Researcher: The target is ribonuclease VapC from a Flavobacteriales bacterium: MSGESLVLDTNVALFLLRGDRSAADAIAGQRVVISFITYMELLSKPGMSRAETKAVTAFVNEWPMIELDARIMEEAIRLRKTYRLKIPDAIVAATALTQQIPLLTADGDFERIKDEVAVLMYEV

The starting minibinder is: QNAIDRFKRQLEKLEEFLKEKGIDVDFKDPDFDFDAELRKLAGDKDDDGEYVFKDPKAAFALELLGMIASFLNDVEEAEKQQ

Computed backbone of the complex, before any changes:
């Protein structure tokens, strides 16, 4: 289906920004969105050069960002408790759940939520 | 800059929500103790010894606010060093 969307976690987003071919192939033909927490984490990565910071900012500003709303927050609270996720992971999962789009991730912790969220594992 | 405005807006929403819950957060005060406020929200422990929060939505909002405030402070410090 043309125009299908994917939510990215921070690590997959970083692979894309660094030119990883496998990550680029994984999203080919699809729209990419991120949660606001992923956007914050991307801008917070320690050890980034000025060039990397500019590249991250430029690419992230091109991606639709899903802002935190009351429904995403309620689902994140539930998912964190149910699956013992860290807050950033819970928000990412809640974003995918409420938007009804798959999550593309390399983080095995998201295997725990596959009953509720379509989780696509990015192979490292 | 536009990204910073979005995070400030989110922080204000969380601050307002917490204020309605009776929690006055001063995210610009480096002495504000987020952990102490979180402990006030804690209730009984579950079977695994983890705290069960009396108001889990407020606890979540407070933790998230702390993360955003820390991020914004780091951005300000980085700008001063440039």
């Amino acid at each position: 289906m043309s125009g299908e969307s994917l939510v990215l976690d921070t690590n997959v987003a970083l692979f894309l920004l660094r030119g990883d071919r496998s990550a680029a192939d994984a999203i080919a033909g699809q729209r990419v969105v991120i949660s606001f927490i992923t956007y914050m984490e991307l801008l917070s990565k320690p050890g980034m050069s000025r060039a990397e910071t500019k590249a991250v900012t430029a690419f992230v500003n091109e991606w639709p960002m899903i802002e935190l709303d009351a429904r995403i927050m309620e689902e994140a609270i539930r998912l964190r408790k149910t699956y013992r996720l860290k807050i950033p992971d819970a928000i990412v999962a809640a974003t995918a759940l409420t938007q009804q789009i798959p999550l593309l991730t390399a983080d095995g912790d998201f295997e725990r939520i596959k009953d509720e969220v379509a989780v696509l594992m990015y192979e490292v | 800059q536009n990204a910073i405005d979005r995070f400030k807006r989110q922080l204000e929403k969380l601050e307002e929500f917490l204020k309605e819950k009776g929690i006055d957060v001063d995210f610009k005060d480096p002495d504000f103790d987020f952990d102490a406020e979180l402990r006030k929200l804690a209730g009984d422990k579950d079977d695994d010894g983890e705290y069960v929060f009396k108001d889990p939505k407020a606890a979540f909002a407070l933790e998230l606010l702390g993360m955003i405030a820390s991020f914004l402070n780091d951005v300000e410090e980085a700008e001063k060093q440039q």

Modeller: All structures and outcomes here are computed predictions, not measurements.

Researcher: In the binder's first helix, Phe7 touches target Phe36, Tyr39 and Met40; in its third, Leu64 touches target Ile91. How does p.Phe7Leu + p.Leu64Met compare with the starting design, our reference?

Modeller: Its predicted affinity matches closely, so the reference stays. Leu7 keeps the same partners. Met64 adds target Leu68 and Ile87, but other binder residues lose Ile87, so the gains and losses may cancel.

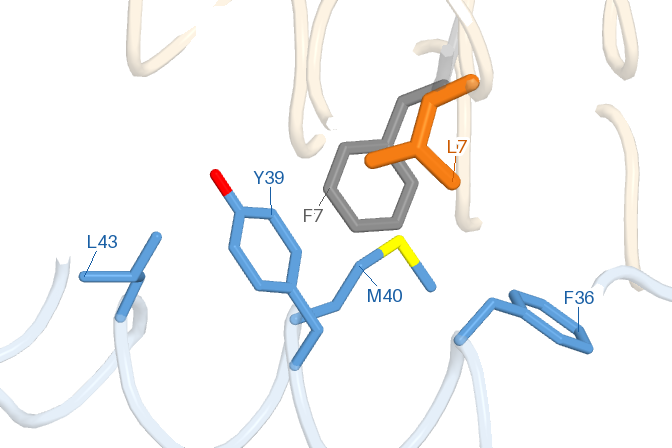
Binder p.Phe7Leu beside target Phe36, Tyr39 and Met40, with the old side chain gray, the new orange and the target blue. Dashes in these pictures mark polar contacts in a single prediction; the description keeps to bonds found in a majority of the models.

Researcher: Binder Phe60 nestles among target Met73, Ala76, Ile77, Arg80, Ile87 and Ile91, while terminal Gln82 hydrogen-bonds to target Arg50. Tighter or looser after p.Phe7Met + p.Phe60Val + p.Gln82Thr?

Modeller: Far looser in the prediction, with no reliable placement. Valine probably underfills that largely hydrophobic pocket, though the other mutations may contribute.

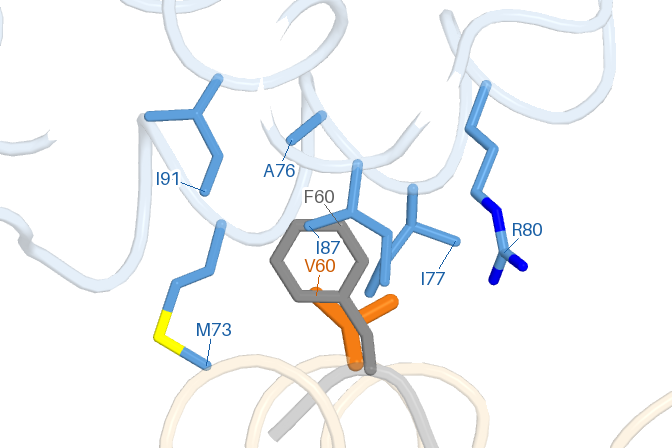
Binder p.Phe60Val with target Met73, Ile77, Ile87 and Ile91.

Researcher: Binder Pro56 grazes target Ile77, and Lys57 touches it while forming a salt bridge with target Glu74. Evaluate p.Pro56Met + p.Lys57Val + p.Leu64Glu.

Modeller: A much worse predicted binder, whose position is uncertain. Valine cannot make the salt bridge, and burying glutamate against target Ile91 is probably costly.

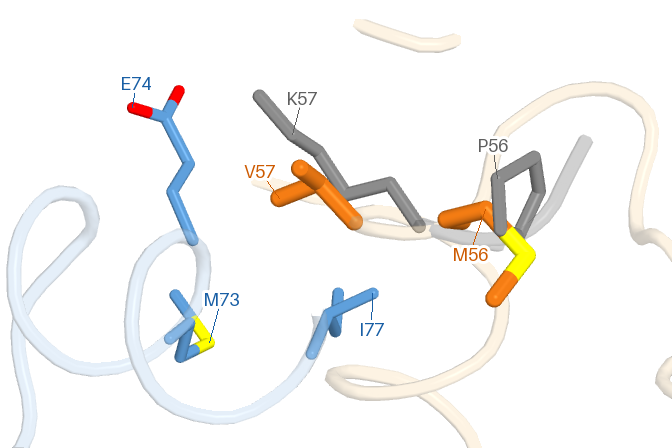
Binder p.Pro56Met and p.Lys57Val near target Glu74 and Ile77.

Researcher: Binder Phe71, in the third helix, rests on target Met40, Leu43 and Ser44. Rank p.Phe60Tyr + p.Leu64Val + p.Phe71Val against the reference.

Modeller: The reference is predicted to bind more strongly. Tyr60 hydrogen-bonds to the backbone of target Ile87 but loses Ile91. Val64 adds target Met73, and Val71 loses Leu43. The new bond may not repay the poorer packing.

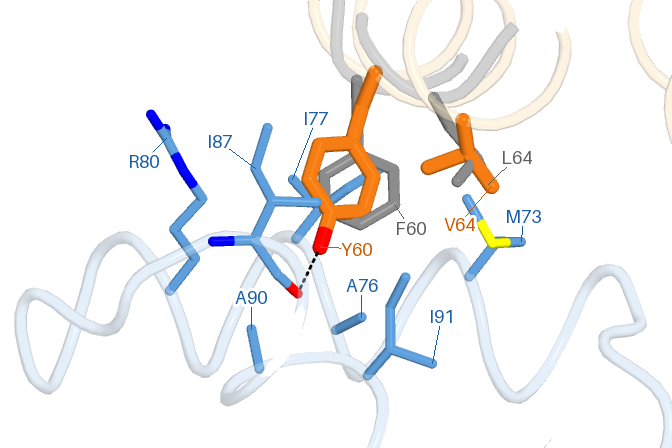
Binder p.Phe60Tyr and p.Leu64Val with target Met73, Ile87 and Ile91.

Researcher: Binder Asp48, in a loop, brushes target Arg84. Binder Glu63 pairs with target Arg80 and touches Ile87. How does p.Asp48Glu + p.Glu63Asp compare?

Modeller: It falls far short in predicted affinity, with no dependable binding position. Both charges are preserved, so the shorter reach of Asp63 may matter, but that is unconfirmed.

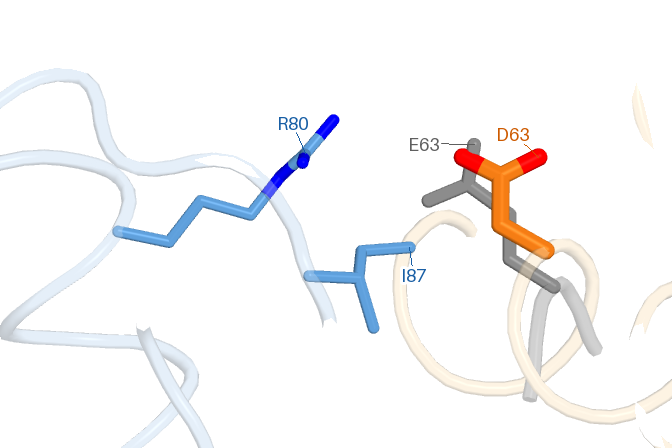
Binder p.Glu63Asp beside target Arg80 and Ile87.

Researcher: Binder Arg6, in the first helix, lies against target Met65. Tighter or looser after p.Arg6Leu + p.Phe71Gln?

Modeller: Tighter, as modelled, and this becomes the reference. Leu6 touches target Phe36, Tyr39, Met65 and Glu67. Gln71 keeps target Met40 and hydrogen-bonds to Ser44, while binder Lys13 gains a salt bridge with target Glu67. Each new side chain plausibly suits its surroundings, one mostly greasy and the other partly polar.

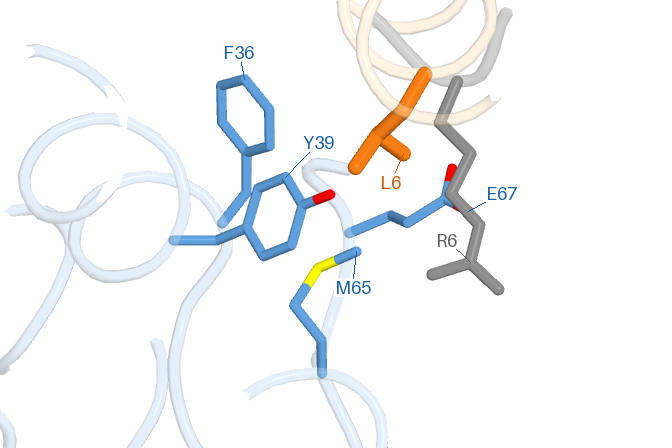
Binder p.Arg6Leu with target Phe36, Tyr39, Met65 and Glu67.

Researcher: Binder Leu64 now touches target Met73 and Ile91, and binder Ile68 touches target Phe36 and Met40. Evaluate p.Phe7Leu + p.Leu64Arg + p.Ile68Phe.

Modeller: A far worse predicted binder, with no convincing placement. Leu7 appeared in a neutral mutant earlier, so suspicion falls on burying a charge at 64 or crowding position 68.

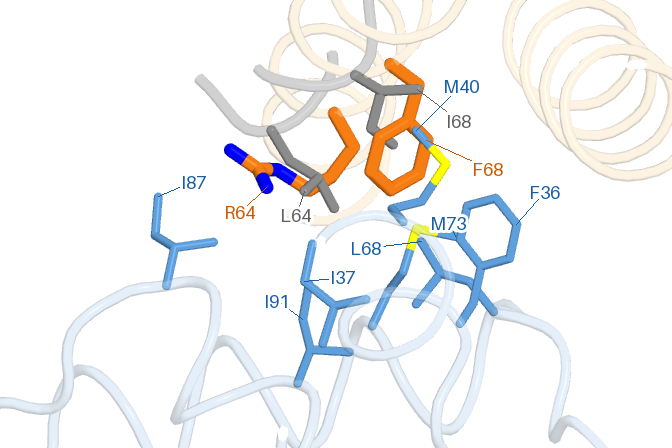
Binder p.Leu64Arg and p.Ile68Phe near target Phe36, Met40, Met73 and Ile91.

Researcher: Binder Ala3 touches target Tyr39. Binder Gln10 contacts target Phe36 and hydrogen-bonds to Glu67 and the Leu68 backbone. Rank p.Ala3Met + p.Gln10Leu against the reference.

Modeller: The reference is expected to bind more strongly. Met3 adds target Leu43, but Leu10 keeps only Phe36. Leucine's side chain cannot hydrogen-bond, which likely weakens the hold on that target loop.

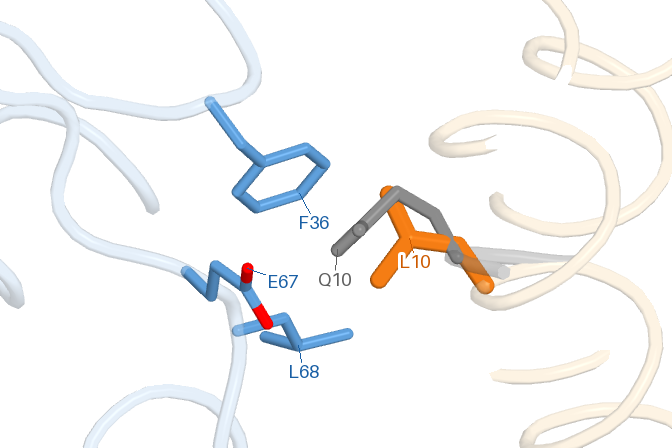
Binder p.Gln10Leu beside target Phe36, Glu67 and Leu68.

Researcher: Binder Arg9 forms a salt bridge with target Glu67. How does p.Arg9Lys + p.Gln10Arg + p.Phe60Leu compare?

Modeller: It falls well below the reference in predicted affinity. Arg10 pairs with target Glu67, but binder Lys9 and Lys13 do not. Leu60 loses target Ala76, Arg80 and Ile91. A disrupted polar network and an underfilled pocket could both contribute.

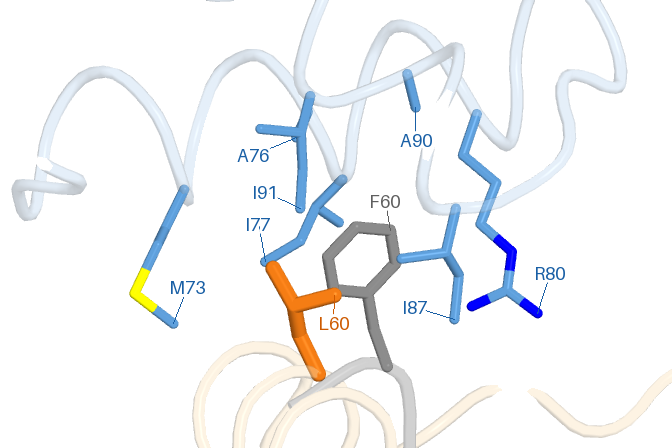
Binder p.Phe60Leu with target Ala76, Arg80 and Ile91.

Researcher: Binder Lys57 still pairs with target Glu74, while Glu63 touches only target Ile87. Tighter or looser after p.Lys57His + p.Glu63Tyr?

Modeller: Looser, by prediction. His57 trades the salt bridge for a hydrogen bond, Tyr63 finds no new partner, and binder Met67 loses target Pro88. Weaker charge attraction may be part of the cost.

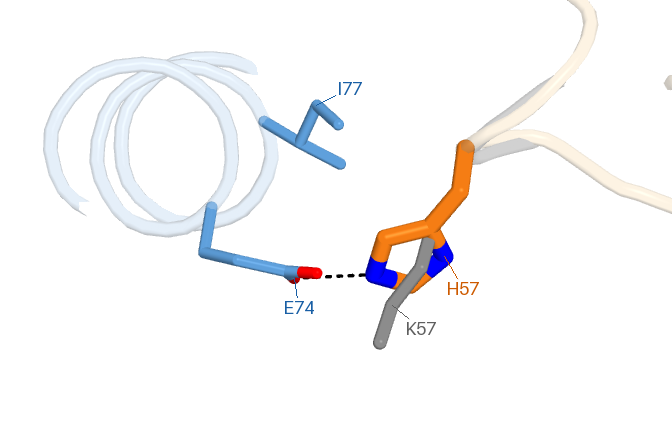
Binder p.Lys57His beside target Glu74 and Ile77.

Researcher: Binder Lys21 in the first helix, Asp24 in a loop and Asp74 in the third helix have no stable target contacts. Evaluate p.Lys21Glu + p.Asp24Glu + p.Asp74Asn.

Modeller: A better predicted binder, and the new reference. The replacements make no steady contact either. Binder Phe17 gains target Met73 and Phe60 gains target Ala90, but the contacts do not reveal how these mutations help.

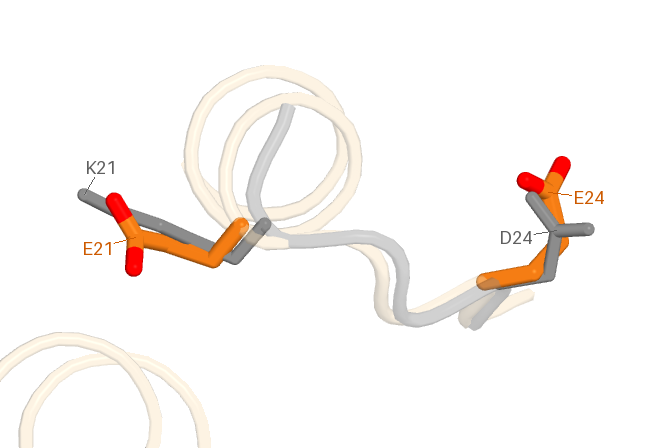
Binder p.Lys21Glu and p.Asp24Glu, with no target residue near enough to draw.

Researcher: Binder Met67 touches target Pro88, and Gln10 and Gln71 retain their hydrogen bonds. Rank p.Gln10Arg + p.Met67Thr + p.Gln71Met against the reference.

Modeller: The reference is predicted to be stronger. Arg10 pairs with target Glu67 but loses the Leu68 backbone bond, and Thr67 loses contact. Met71 adds target Ile37 and Glu41 but gives up the Ser44 bond. Binder Leu6 also sheds partners, suggesting that the first helix sits less well.

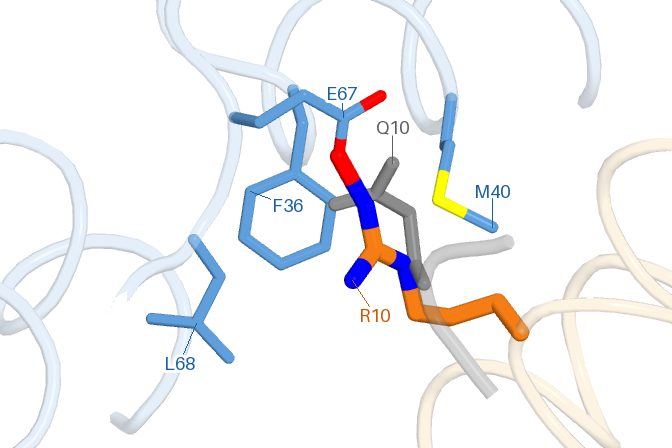
Binder p.Gln10Arg with target Phe36, Met40, Glu67 and Leu68.

Researcher: Binder Ala3 now only skims target Tyr39 and Leu43. Gly66 and Ala78, in the third helix, have no steady partners. How does p.Ala3Pro + p.Gly66Lys + p.Ala78Asn compare?

Modeller: It outperforms the reference in predicted affinity and replaces it. Pro3 packs against target Tyr39, Leu43 and Thr57. Asn78 hydrogen-bonds to the backbone of target Lys45 and Gly47 and touches Met48. Lys66 makes no stable contact, though it may steady the helix. The interface seems to extend at both ends, with no single mutation clearly responsible.

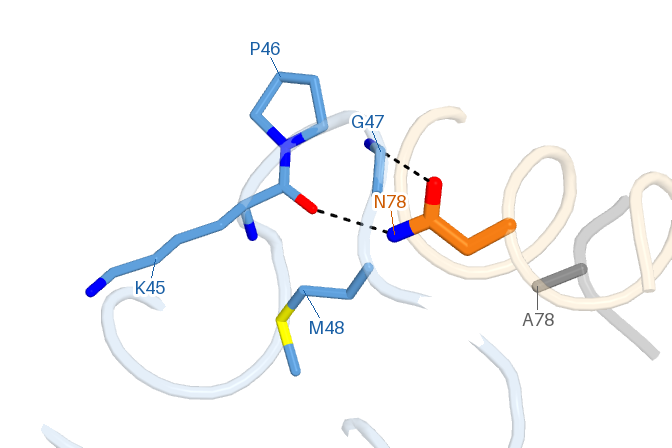
Binder p.Ala78Asn beside target Lys45, Pro46, Gly47 and Met48.

Researcher: Binder Asp5 in the first helix and Asp33 in a loop lack steady partners, while Ile68 touches target Phe36 and Met40. Tighter or looser after p.Asp5Glu + p.Asp33Ser + p.Ile68Leu?

Modeller: Looser, as computed. Glu5 and Ser33 stay unengaged, and Leu68 keeps both partners. However, binder Phe7 loses target Phe36 and Tyr39, and Leu6 loses Glu67. Leucine's different branching may displace the first helix.

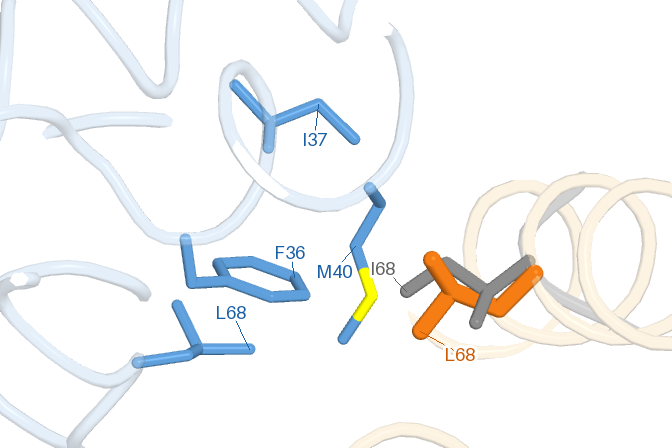
Binder p.Ile68Leu with target Phe36, Ile37 and Met40.

Researcher: Binder Ala61, in the third helix, lightly touches target Met73. Evaluate p.Gln10Leu + p.Ala61Phe + p.Ile68Tyr.

Modeller: A much worse predicted binder. Phe61 packs against target Met73, and Tyr68 hydrogen-bonds to target Glu41 but leaves Phe36. Leu10 loses glutamine's hydrogen bonds, and Phe7 again loses target Phe36 and Tyr39. The added bulk probably shifts the helices.

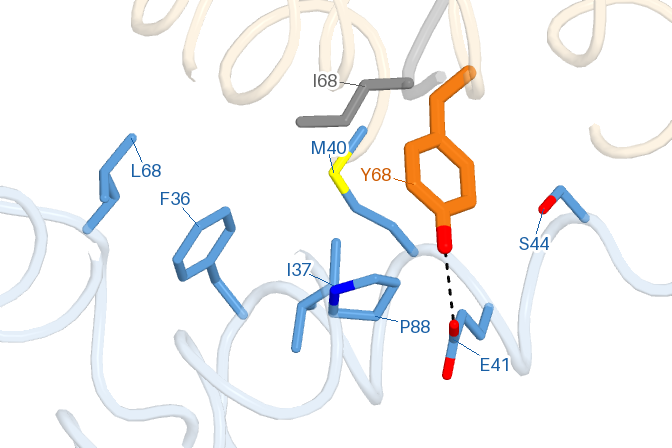
Binder p.Ile68Tyr with target Phe36, Ile37, Met40 and Glu41.

Researcher: Binder Asp44, in a strand, has no lasting target contact. Rank p.Asp44Gly + p.Ile68Leu against the reference.

Modeller: The reference is predicted to bind more strongly. Gly44 stays unengaged and Leu68 keeps target Phe36 and Met40, yet binder Leu6 and Phe7 lose the same partners as in the earlier Leu68 mutant. That repetition implicates leucine, although it never appears alone.

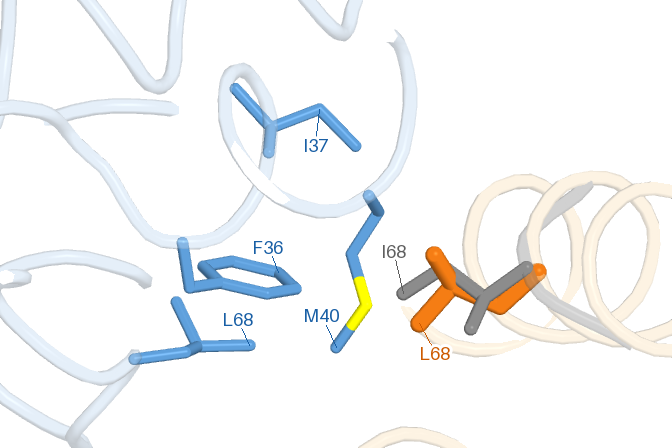
Binder p.Ile68Leu near target Phe36, Met40 and Leu68.

Researcher: Which design is best overall?

Modeller: The one carrying p.Ala3Pro + p.Arg6Leu + p.Lys21Glu + p.Asp24Glu + p.Gly66Lys + p.Phe71Gln + p.Asp74Asn + p.Ala78Asn. It is predicted to bind far better than the start, with a confidently modelled interface: QNPIDLFKRQLEKLEEFLKEEGIEVDFKDPDFDFDAELRKLAGDKDDDGEYVFKDPKAAFALELLKMIASQLNNVEENEKQQ

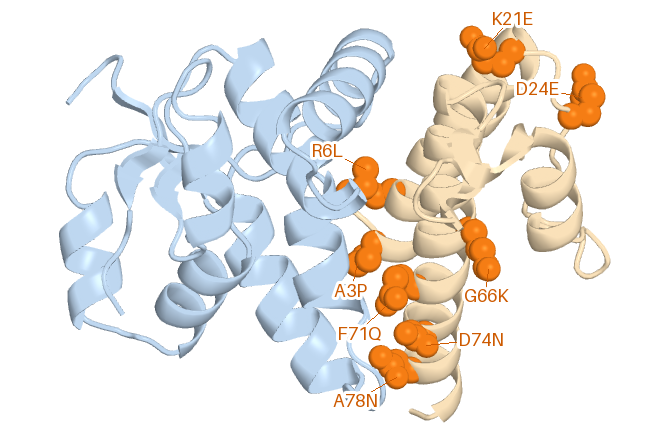
The final complex, with the target pale blue, the binder pale orange and the changed side chains as orange spheres.

Researcher: What does this target want from a binder?

Modeller: The predictions favor two well-fitted hydrophobic patches. Binder Phe60 and Leu64 cover the one around target Met73, Ile87 and Ile91. Binder Pro3, Leu6, Phe7 and Ile68 cover the one around target Phe36, Tyr39 and Met40, with Met67 reaching Met40 and Pro88.

At the edges they favor polar side chains: binder Arg9, Gln10 and Lys13 around target Glu67, and the amides Gln71, Asn74 and Asn78 along target Ser44 to Met48. Lys57 and Glu63 seem worth keeping, although the final model lacks their original salt bridges.

They disfavor smaller residues at binder position 60, charge at 64, and replacing Gln10 or Ile68. Since the mutations all come in combinations, these preferences remain inferences.